# A nanobody against a bacterial MPN domain

The target is an MPN domain-containing protein from Gammaproteobacteria; the sequence may represent just one of its domains.

Target: MNLLRPRIALLEYEVFMVVFLDSQHKVIAIEEMFRGSISSASVYPREVAKAVLMHNAVAVIFAHNHPSGQTDPSLADKDITHALMNALSLFDVRVLDHFIFGAGPTVSMAERGML

Starting nanobody: QVQLQESGGGLVQAGGSLRLSCAASGTISFILLRGWYRQAPGKERELVAGIIAGGRTYYADSVKSRFTISRDNAKNTVYLQMNSLKPEDTAVYYCAALIFSDRIEQYWGQGTQVTVSS

Computed backbone of the complex, before any changes:
Amino acid sequence: MNLLRPRIALLEYEVFMVVFLDSQHKVIAIEEMFRGSISSASVYPREVAKAVLMHNAVAVIFAHNHPSGQTDPSLADKDITHALMNALSLFDVRVLDHFIFGAGPTVSMAERGML
Amino acid sequence: QVQLQESGGGLVQAGGSLRLSCAASGTISFILLRGWYRQAPGKERELVAGIIAGGRTYYADSVKSRFTISRDNAKNTVYLQMNSLKPEDTAVYYCAALIFSDRIEQYWGQGTQVTVSS
Repeated sequence: MNLLRPRIALLEYEVFMVVFLDSQHKVIAIEEMFRGSISSASVYPREVAKAVLMHNAVAVIFAHNHPSGQTDPSLADKDITHALMNALSLFDVRVLDHFIFGAGPTVSMAERGML
Repeated sequence: QVQLQESGGGLVQAGGSLRLSCAASGTISFILLRGWYRQAPGKERELVAGIIAGGRTYYADSVKSRFTISRDNAKNTVYLQMNSLKPEDTAVYYCAALIFSDRIEQYWGQGTQVTVSS
């Protein structure tokens, strides 16, 4: 009898989503930017940066899922998150958080001190 | 399917305090971000304070040190404690939530009037 999980937590494949925010933290856009294995080099900081500039975003939230169900951040998750933060810092765009969804409890990488 | 209901607004003398509450109800899976916004007559709606699911908080410069955002996750409720109120704080205050269910959607409350008399 637990609460509903977001649809992303139930997917059998990995997706990487970006929420684009303005200076007032209002949502500009939400995009599913990558699909498939996120543990590979499938997330491209260049493409995220292009989307940030196209939307005139000043902040972003990342979210992805682990189809395995466990939600602890992998080394690949940490590496990709840092690469994205480095790329976006060149444009003064702040990464507010990166959420990991699965069958386990949702993880905030910011709460874990990983941002 | 999700509803946000503000309460706690009203008329208060300058220098006074108010506490706004925003209760979320309906089918809620995960709340990514909650915030308080305000809109004074003739002005655009502006962010007052925000809290992300990971706990980090954000404040507009005009309200820093006077306002505090907090939450009670068990009640799906977010609060705005407003101290040292000024006439410039007079506005309709709205809560907003960014919620992930089938997809990520932003929800707004109907607003609550705060009036600060001099």

The site includes hydrophobic strand residues of the target (Val19, Leu21, Ile61, Phe99 and Phe101), its N-terminal stretch around Pro6 and Arg7, and its loop from Gln24 to Val27. The nanobody meets them with its three binding loops, CDR1 to CDR3, and part of its framework. Numbering is sequential along each chain and follows no antibody scheme.

All structures and binding changes here are computed, and none has been checked by experiment. Each variant is built on and compared with the incumbent, the best design so far.

## 1. Positions 27 and 101

Valine in place of Thr27 (CDR1) and isoleucine in place of Ser101 (CDR3) give a predicted loss. Val27 rests against the target's Leu4, which threonine only grazes, and residue 101 keeps its backbone hydrogen bond with the target's Arg7. These contacts do not explain the loss.

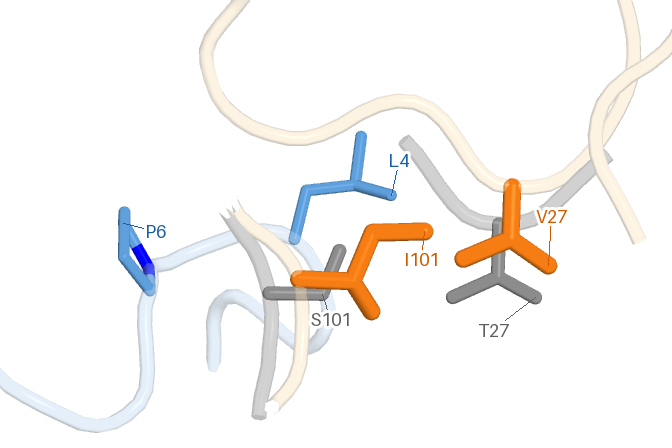
Val27 and Ile101 with target Leu4 and Pro6, showing old side chains in gray, new ones in orange and target residues in blue. Throughout, dashed lines are the polar contacts of just the one model drawn; only those that persist from model to model count as bonds in the text.

## 2. Position 32

With phenylalanine in place of Leu32 (CDR1), the nanobody is predicted to bind more tightly. Leucine meets the target's Phe99, while the larger ring also reaches Phe101, and binder Leu98 gains target Val19. Fuller hydrophobic coverage apparently outweighs losing the backbone bond to target Arg7 and binder Tyr58's contact with target Leu96. This variant becomes the incumbent.

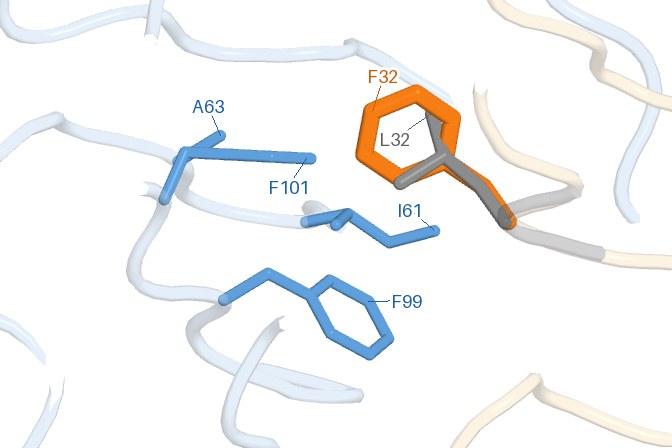
Phenylalanine replacing Leu32, with target Ile61, Ala63, Phe99 and Phe101.

## 3. Position 29

Leucine in place of Ser29 (CDR1) is computed to be unfavorable. Serine touches the target's Pro6 and hydrogen-bonds to the backbone of its Leu4. Leucine offers only nonpolar contact with Leu4, apparently a poor trade in this setting.

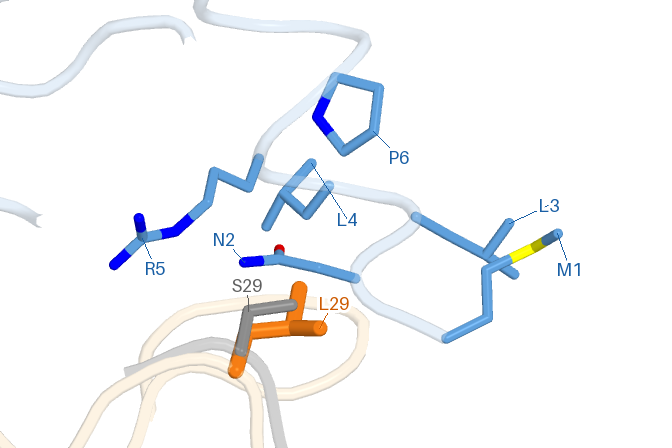
Leucine replacing Ser29, with target residues Met1 to Pro6.

## 4. Positions 30 and 98

A large predicted loss follows from lysine in place of Phe30 (CDR1) and alanine in place of Leu98 (CDR3). No reliable complex is modelled. Phe30 ordinarily covers the target's Phe99, Phe101 and Thr106, and Leu98 its Val19 and Val27. Either a charge on the first patch or a gap over the second could be responsible.

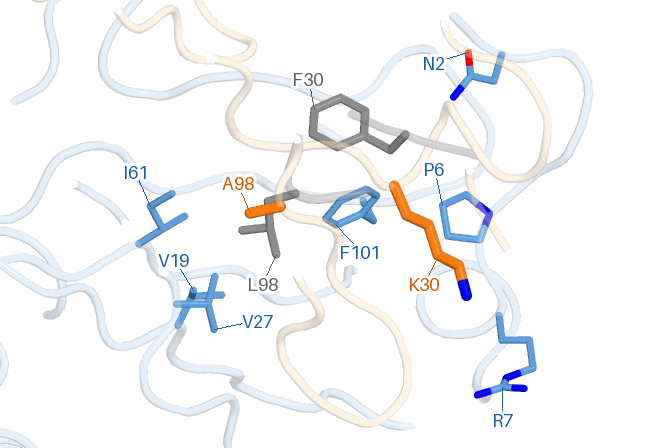
Lys30 and Ala98 laid onto the incumbent's pose, with target Pro6, Val19, Val27 and Phe101.

## 5. Positions 54 and 58

Arginine in place of Gly54 and isoleucine in place of Tyr58, both in CDR2, are computed to be strongly unfavorable, leaving the binding mode uncertain. Gly54 skims the target's Asp97, Phe99, Ser108 and Glu111, where arginine may lack room despite the attractive acids. The ring of Tyr58, which lies against target His25, is also gone.

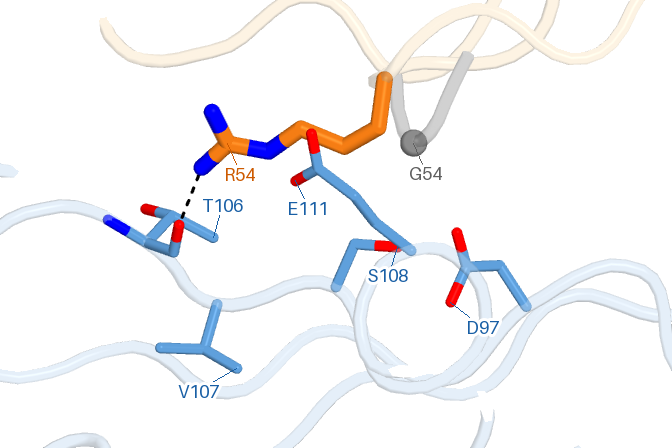
Arginine replacing Gly54, with target Asp97, Ser108 and Glu111.

## 6. Positions 29 and 33

Leucine in place of Ser29 and methionine in place of Leu33, both in CDR1, bring a predicted gain. Leu29 gives up serine's contacts and merely brushes the target's Arg7. Met33 settles against target Leu21, which leucine hardly reaches. Since Leu29 alone is unfavorable, the credit probably belongs to methionine's longer, flexible chain. Both mutations enter the incumbent.

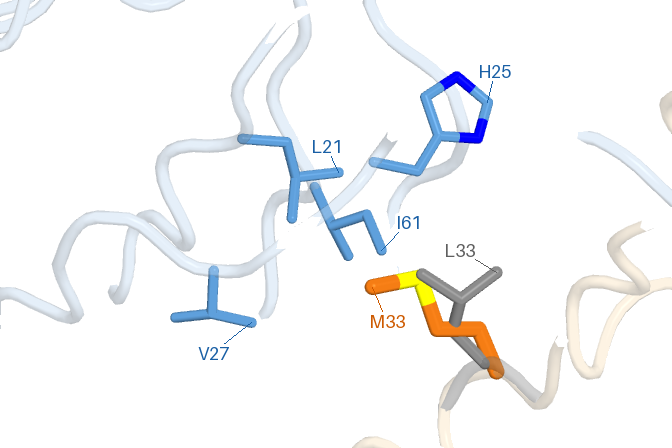
Methionine replacing Leu33, with target Leu21, His25, Val27 and Ile61.

## 7. Positions 53, 58 and 98

This variant has threonine in place of Ala53 and glutamate in place of Tyr58 (CDR2), plus isoleucine in place of Leu98 (CDR3), and is predicted to bind more weakly. Glu58 exchanges packing against target His25 and Leu96 for a hydrogen bond to His25 and a salt bridge with Arg94. Thr53 retains target Phe99, but binder Ile52 loses it, and Ile98 loses target Val19. The new polar bonds seem not to repay the lost packing.

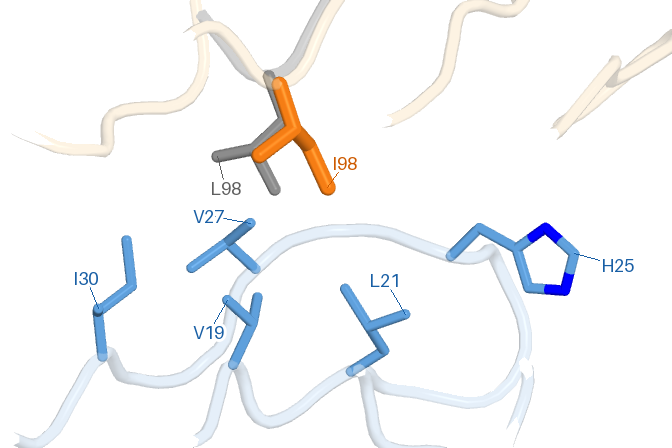
Isoleucine replacing Leu98, with target Val19, Leu21 and Val27.

## 8. Positions 30 and 102

Tyrosine in place of Phe30 (CDR1) with asparagine in place of Asp102 (CDR3) yields a predicted loss. Tyr30 keeps phenylalanine's partners, and Asn102 adds contact with target Pro6, but binder Ile52 leaves target Phe99. That separation, or a hydroxyl on a nonpolar patch, may be the cost.

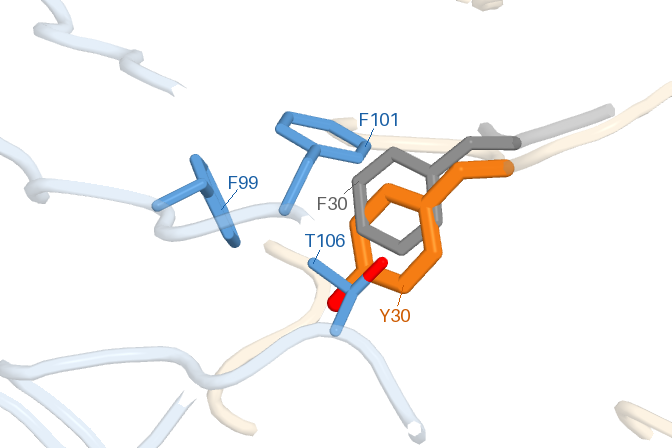
Tyrosine replacing Phe30, with target Phe99, Phe101 and Thr106.

## 9. Positions 56 and 100

Phenylalanine in place of Arg56 (CDR2) and isoleucine in place of Phe100 (CDR3) are computed to be unfavorable. The first removes a positive charge near the target's Arg94 but scarcely reaches its Leu96. The second trades target Ile8 for Phe101, while binder Leu47 loses target His25. Any relief of repulsion appears insufficient.

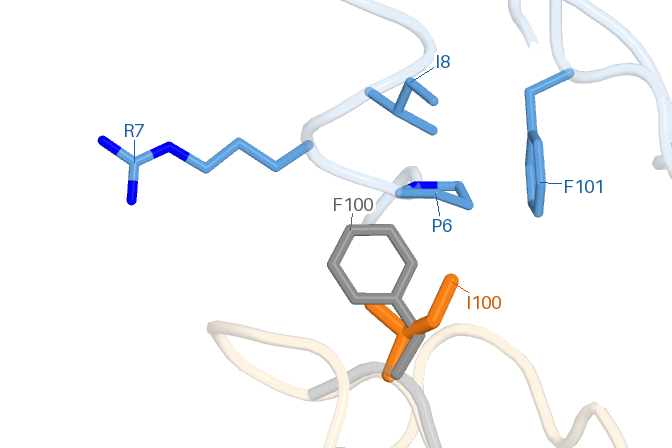
Isoleucine replacing Phe100, with target Pro6, Arg7, Ile8 and Phe101.

## 10. Positions 29 and 54

With lysine in place of Leu29 (CDR1) and asparagine in place of Gly54 (CDR2), the nanobody is predicted to bind much more weakly. Lys29 finds no lasting partner. Asn54 hydrogen-bonds to the target's Asp97 and touches Ala110, yet binder Ile52 and Leu47 lose target Phe99 and His25, respectively. A side chain at 54 may push its neighbors out of position.

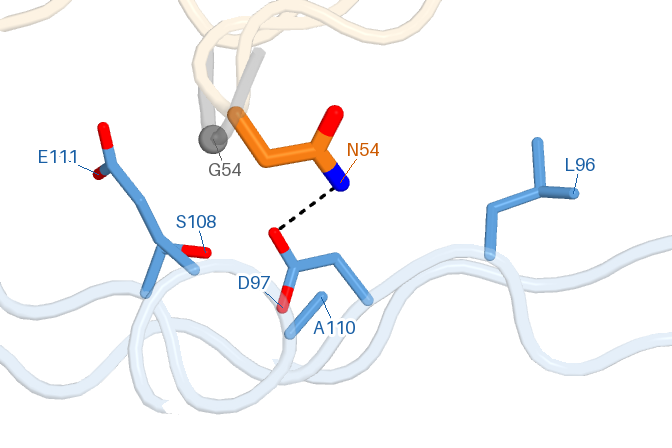
Asparagine replacing Gly54, with target Asp97, Ser108, Ala110 and Glu111.

## 11. Positions 30 and 33

Tyrosine in place of Phe30 and glutamate in place of Met33, both in CDR1, produce a large predicted loss, with no dependable placement on the target. Tyr30 still permits a complex in variant 8, so suspicion falls on Glu33, which would put a charge against the target's nonpolar Leu21.

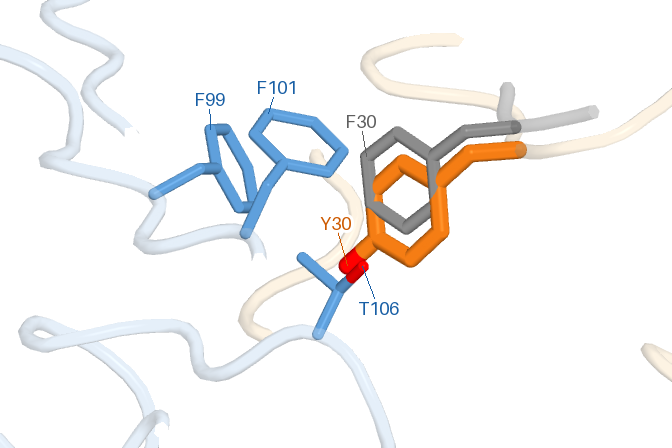
Tyrosine replacing Phe30, with target Phe99, Phe101 and Thr106.

## 12. Positions 53, 54 and 58

In CDR2, glutamine in place of Ala53, tryptophan in place of Gly54 and methionine in place of Tyr58 are computed to be highly unfavorable. The complex cannot be modelled with confidence. Enlarging two small residues beside the target's Phe99 plausibly causes crowding, though removing the ring from target His25 and Leu96 may also matter.

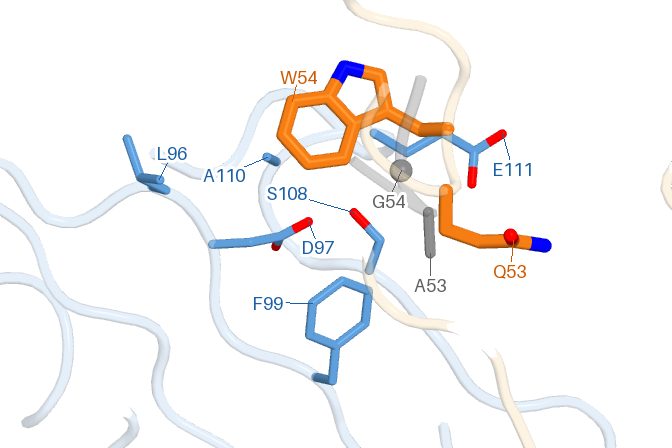
Gln53 and Trp54 replacing alanine and glycine, with target Leu96, Asp97, Phe99 and Glu111.

## 13. Positions 30 and 105

The predicted loss is large for glycine in place of Phe30 (CDR1) with isoleucine in place of Glu105 (CDR3), and no convincing pose emerges. Glu105 only grazes the target's Ile30, whereas Phe30 covers its Phe99, Phe101 and Thr106, making the missing ring the likelier cause.

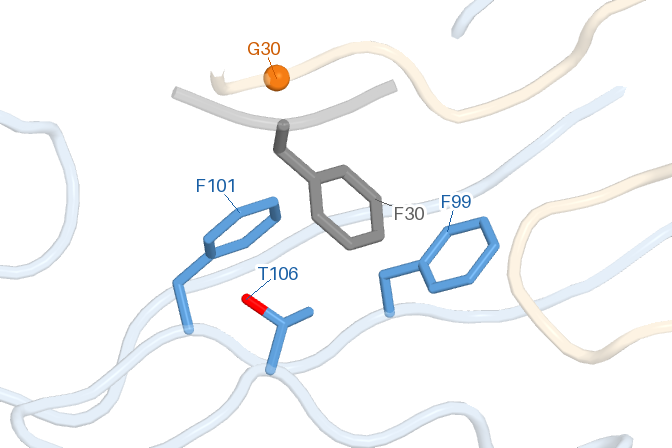
Glycine replacing Phe30, laid onto the incumbent's pose, with target Phe99, Phe101 and Thr106.

## 14. Position 55

Serine in place of Gly55 (CDR2) is predicted to bind more weakly. Glycine makes no steady contact, and serine just brushes the target's Glu111. The contacts offer no explanation, although the loop may need glycine's backbone freedom.

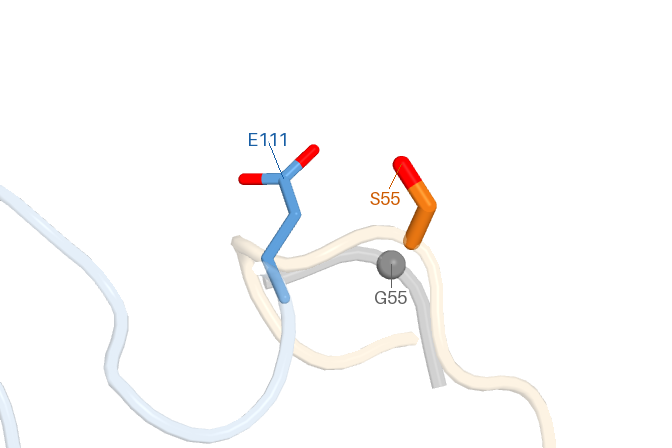
Serine replacing Gly55, with target Glu111.

## 15. Positions 58 and 104

Glutamine in place of Tyr58 (CDR2) and histidine in place of Ile104 (CDR3) give a large predicted loss and an unresolved binding mode. Tyr58 ordinarily lies against the target's His25 and Leu96, and Ile104 against its Ile30. More polar replacements probably suit these contacts poorly.

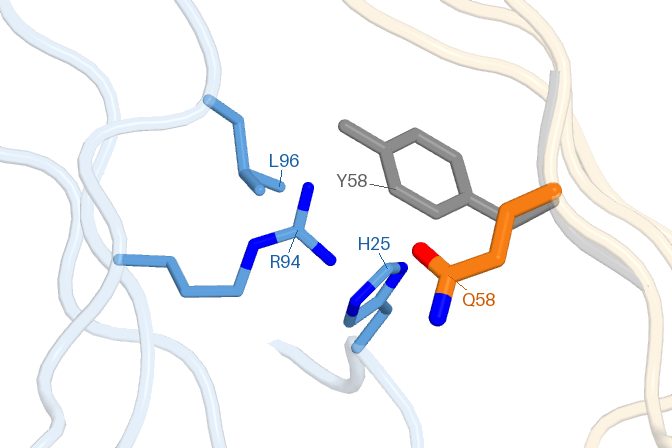
Glutamine replacing Tyr58, laid onto the incumbent's pose, with target His25, Arg94 and Leu96.

## 16. Positions 58, 100 and 106

Threonine in place of Tyr58 (CDR2), with aspartate in place of Phe100 and valine in place of Gln106 (CDR3), is computed to be strongly unfavorable. No trustworthy complex results. The mutations remove both aromatic rings, which meet target His25, Leu96 and Ile8, and the amide that hydrogen-bonds to the backbone of target Val27. Their shares cannot be separated.

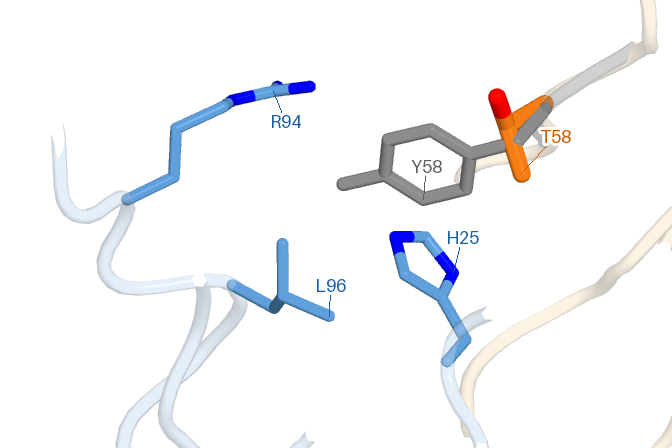
Threonine replacing Tyr58, laid onto the incumbent's pose, with target His25, Arg94 and Leu96.

## 17. Positions 100, 101 and 103

In CDR3, glycine in place of Phe100, asparagine in place of Ser101 and glutamate in place of Arg103 give a predicted gain. Position 100 gives up target Ile8, but the previously idle positions 101 and 103 engage target Arg7, through a backbone hydrogen bond and a salt bridge respectively. Binder Leu29 gains target Leu4 and Arg5, and binder Phe32 gains target Ala63. Charge complementarity and a more pliable loop may both contribute. All three mutations are kept.

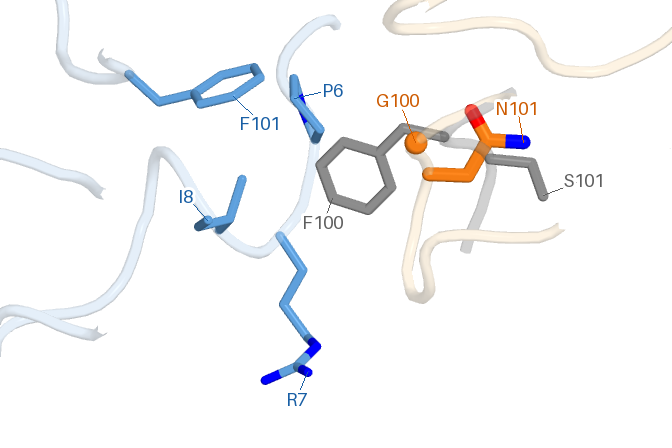
Gly100 and Asn101 replacing phenylalanine and serine, with target Pro6, Arg7, Ile8 and Phe101.

## The resulting design

Variant 17 is the best overall. It carries Leu29, Phe32, Met33, Gly100, Asn101 and Glu103, has a confidently modelled interface, and is predicted to bind far more tightly than the starting nanobody.

Final nanobody: QVQLQESGGGLVQAGGSLRLSCAASGTILFIFMRGWYRQAPGKERELVAGIIAGGRTYYADSVKSRFTISRDNAKNTVYLQMNSLKPEDTAVYYCAALIGNDEIEQYWGQGTQVTVSS

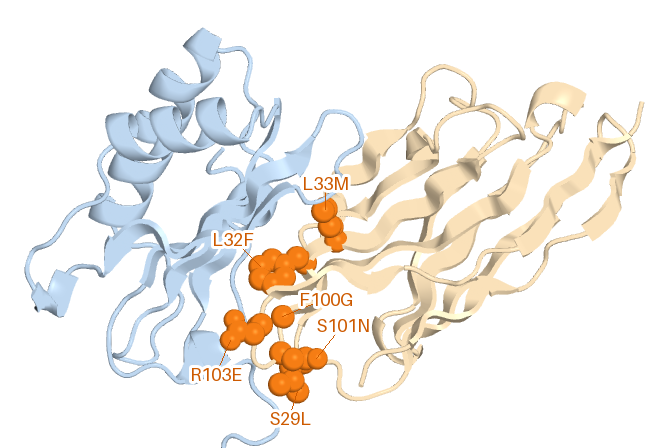
The final complex, with the target pale blue, the binder pale orange and side chains that differ from the start as orange spheres.

## What this target wants

The predictions favor hydrophobic coverage of the target's strands: phenylalanines at binder positions 30 and 32 over Phe99 and Phe101, methionine at 33 against Leu21, and leucine at 98 across Val19 and Val27. Binder Ile52 and Ile104 extend this cover to target Phe99 and Ile30.

At the edges, they favor binder Tyr58 against target His25 and Leu96, and a CDR3 that meets target Arg7 with backbone hydrogen bonds and an acid at 103. The binder's Tyr37, Leu47 and Gln106 hold the target's Gln24 to Val27 loop through hydrogen bonds and packing.

The predictions disfavor charges on the hydrophobic patch, side chains at binder Gly54 and Gly55, and trading the Tyr58 ring for polar bonds. Most of these preferences are inferred from combined mutations; only those at positions 32, 33 and 55 are isolated by a direct comparison.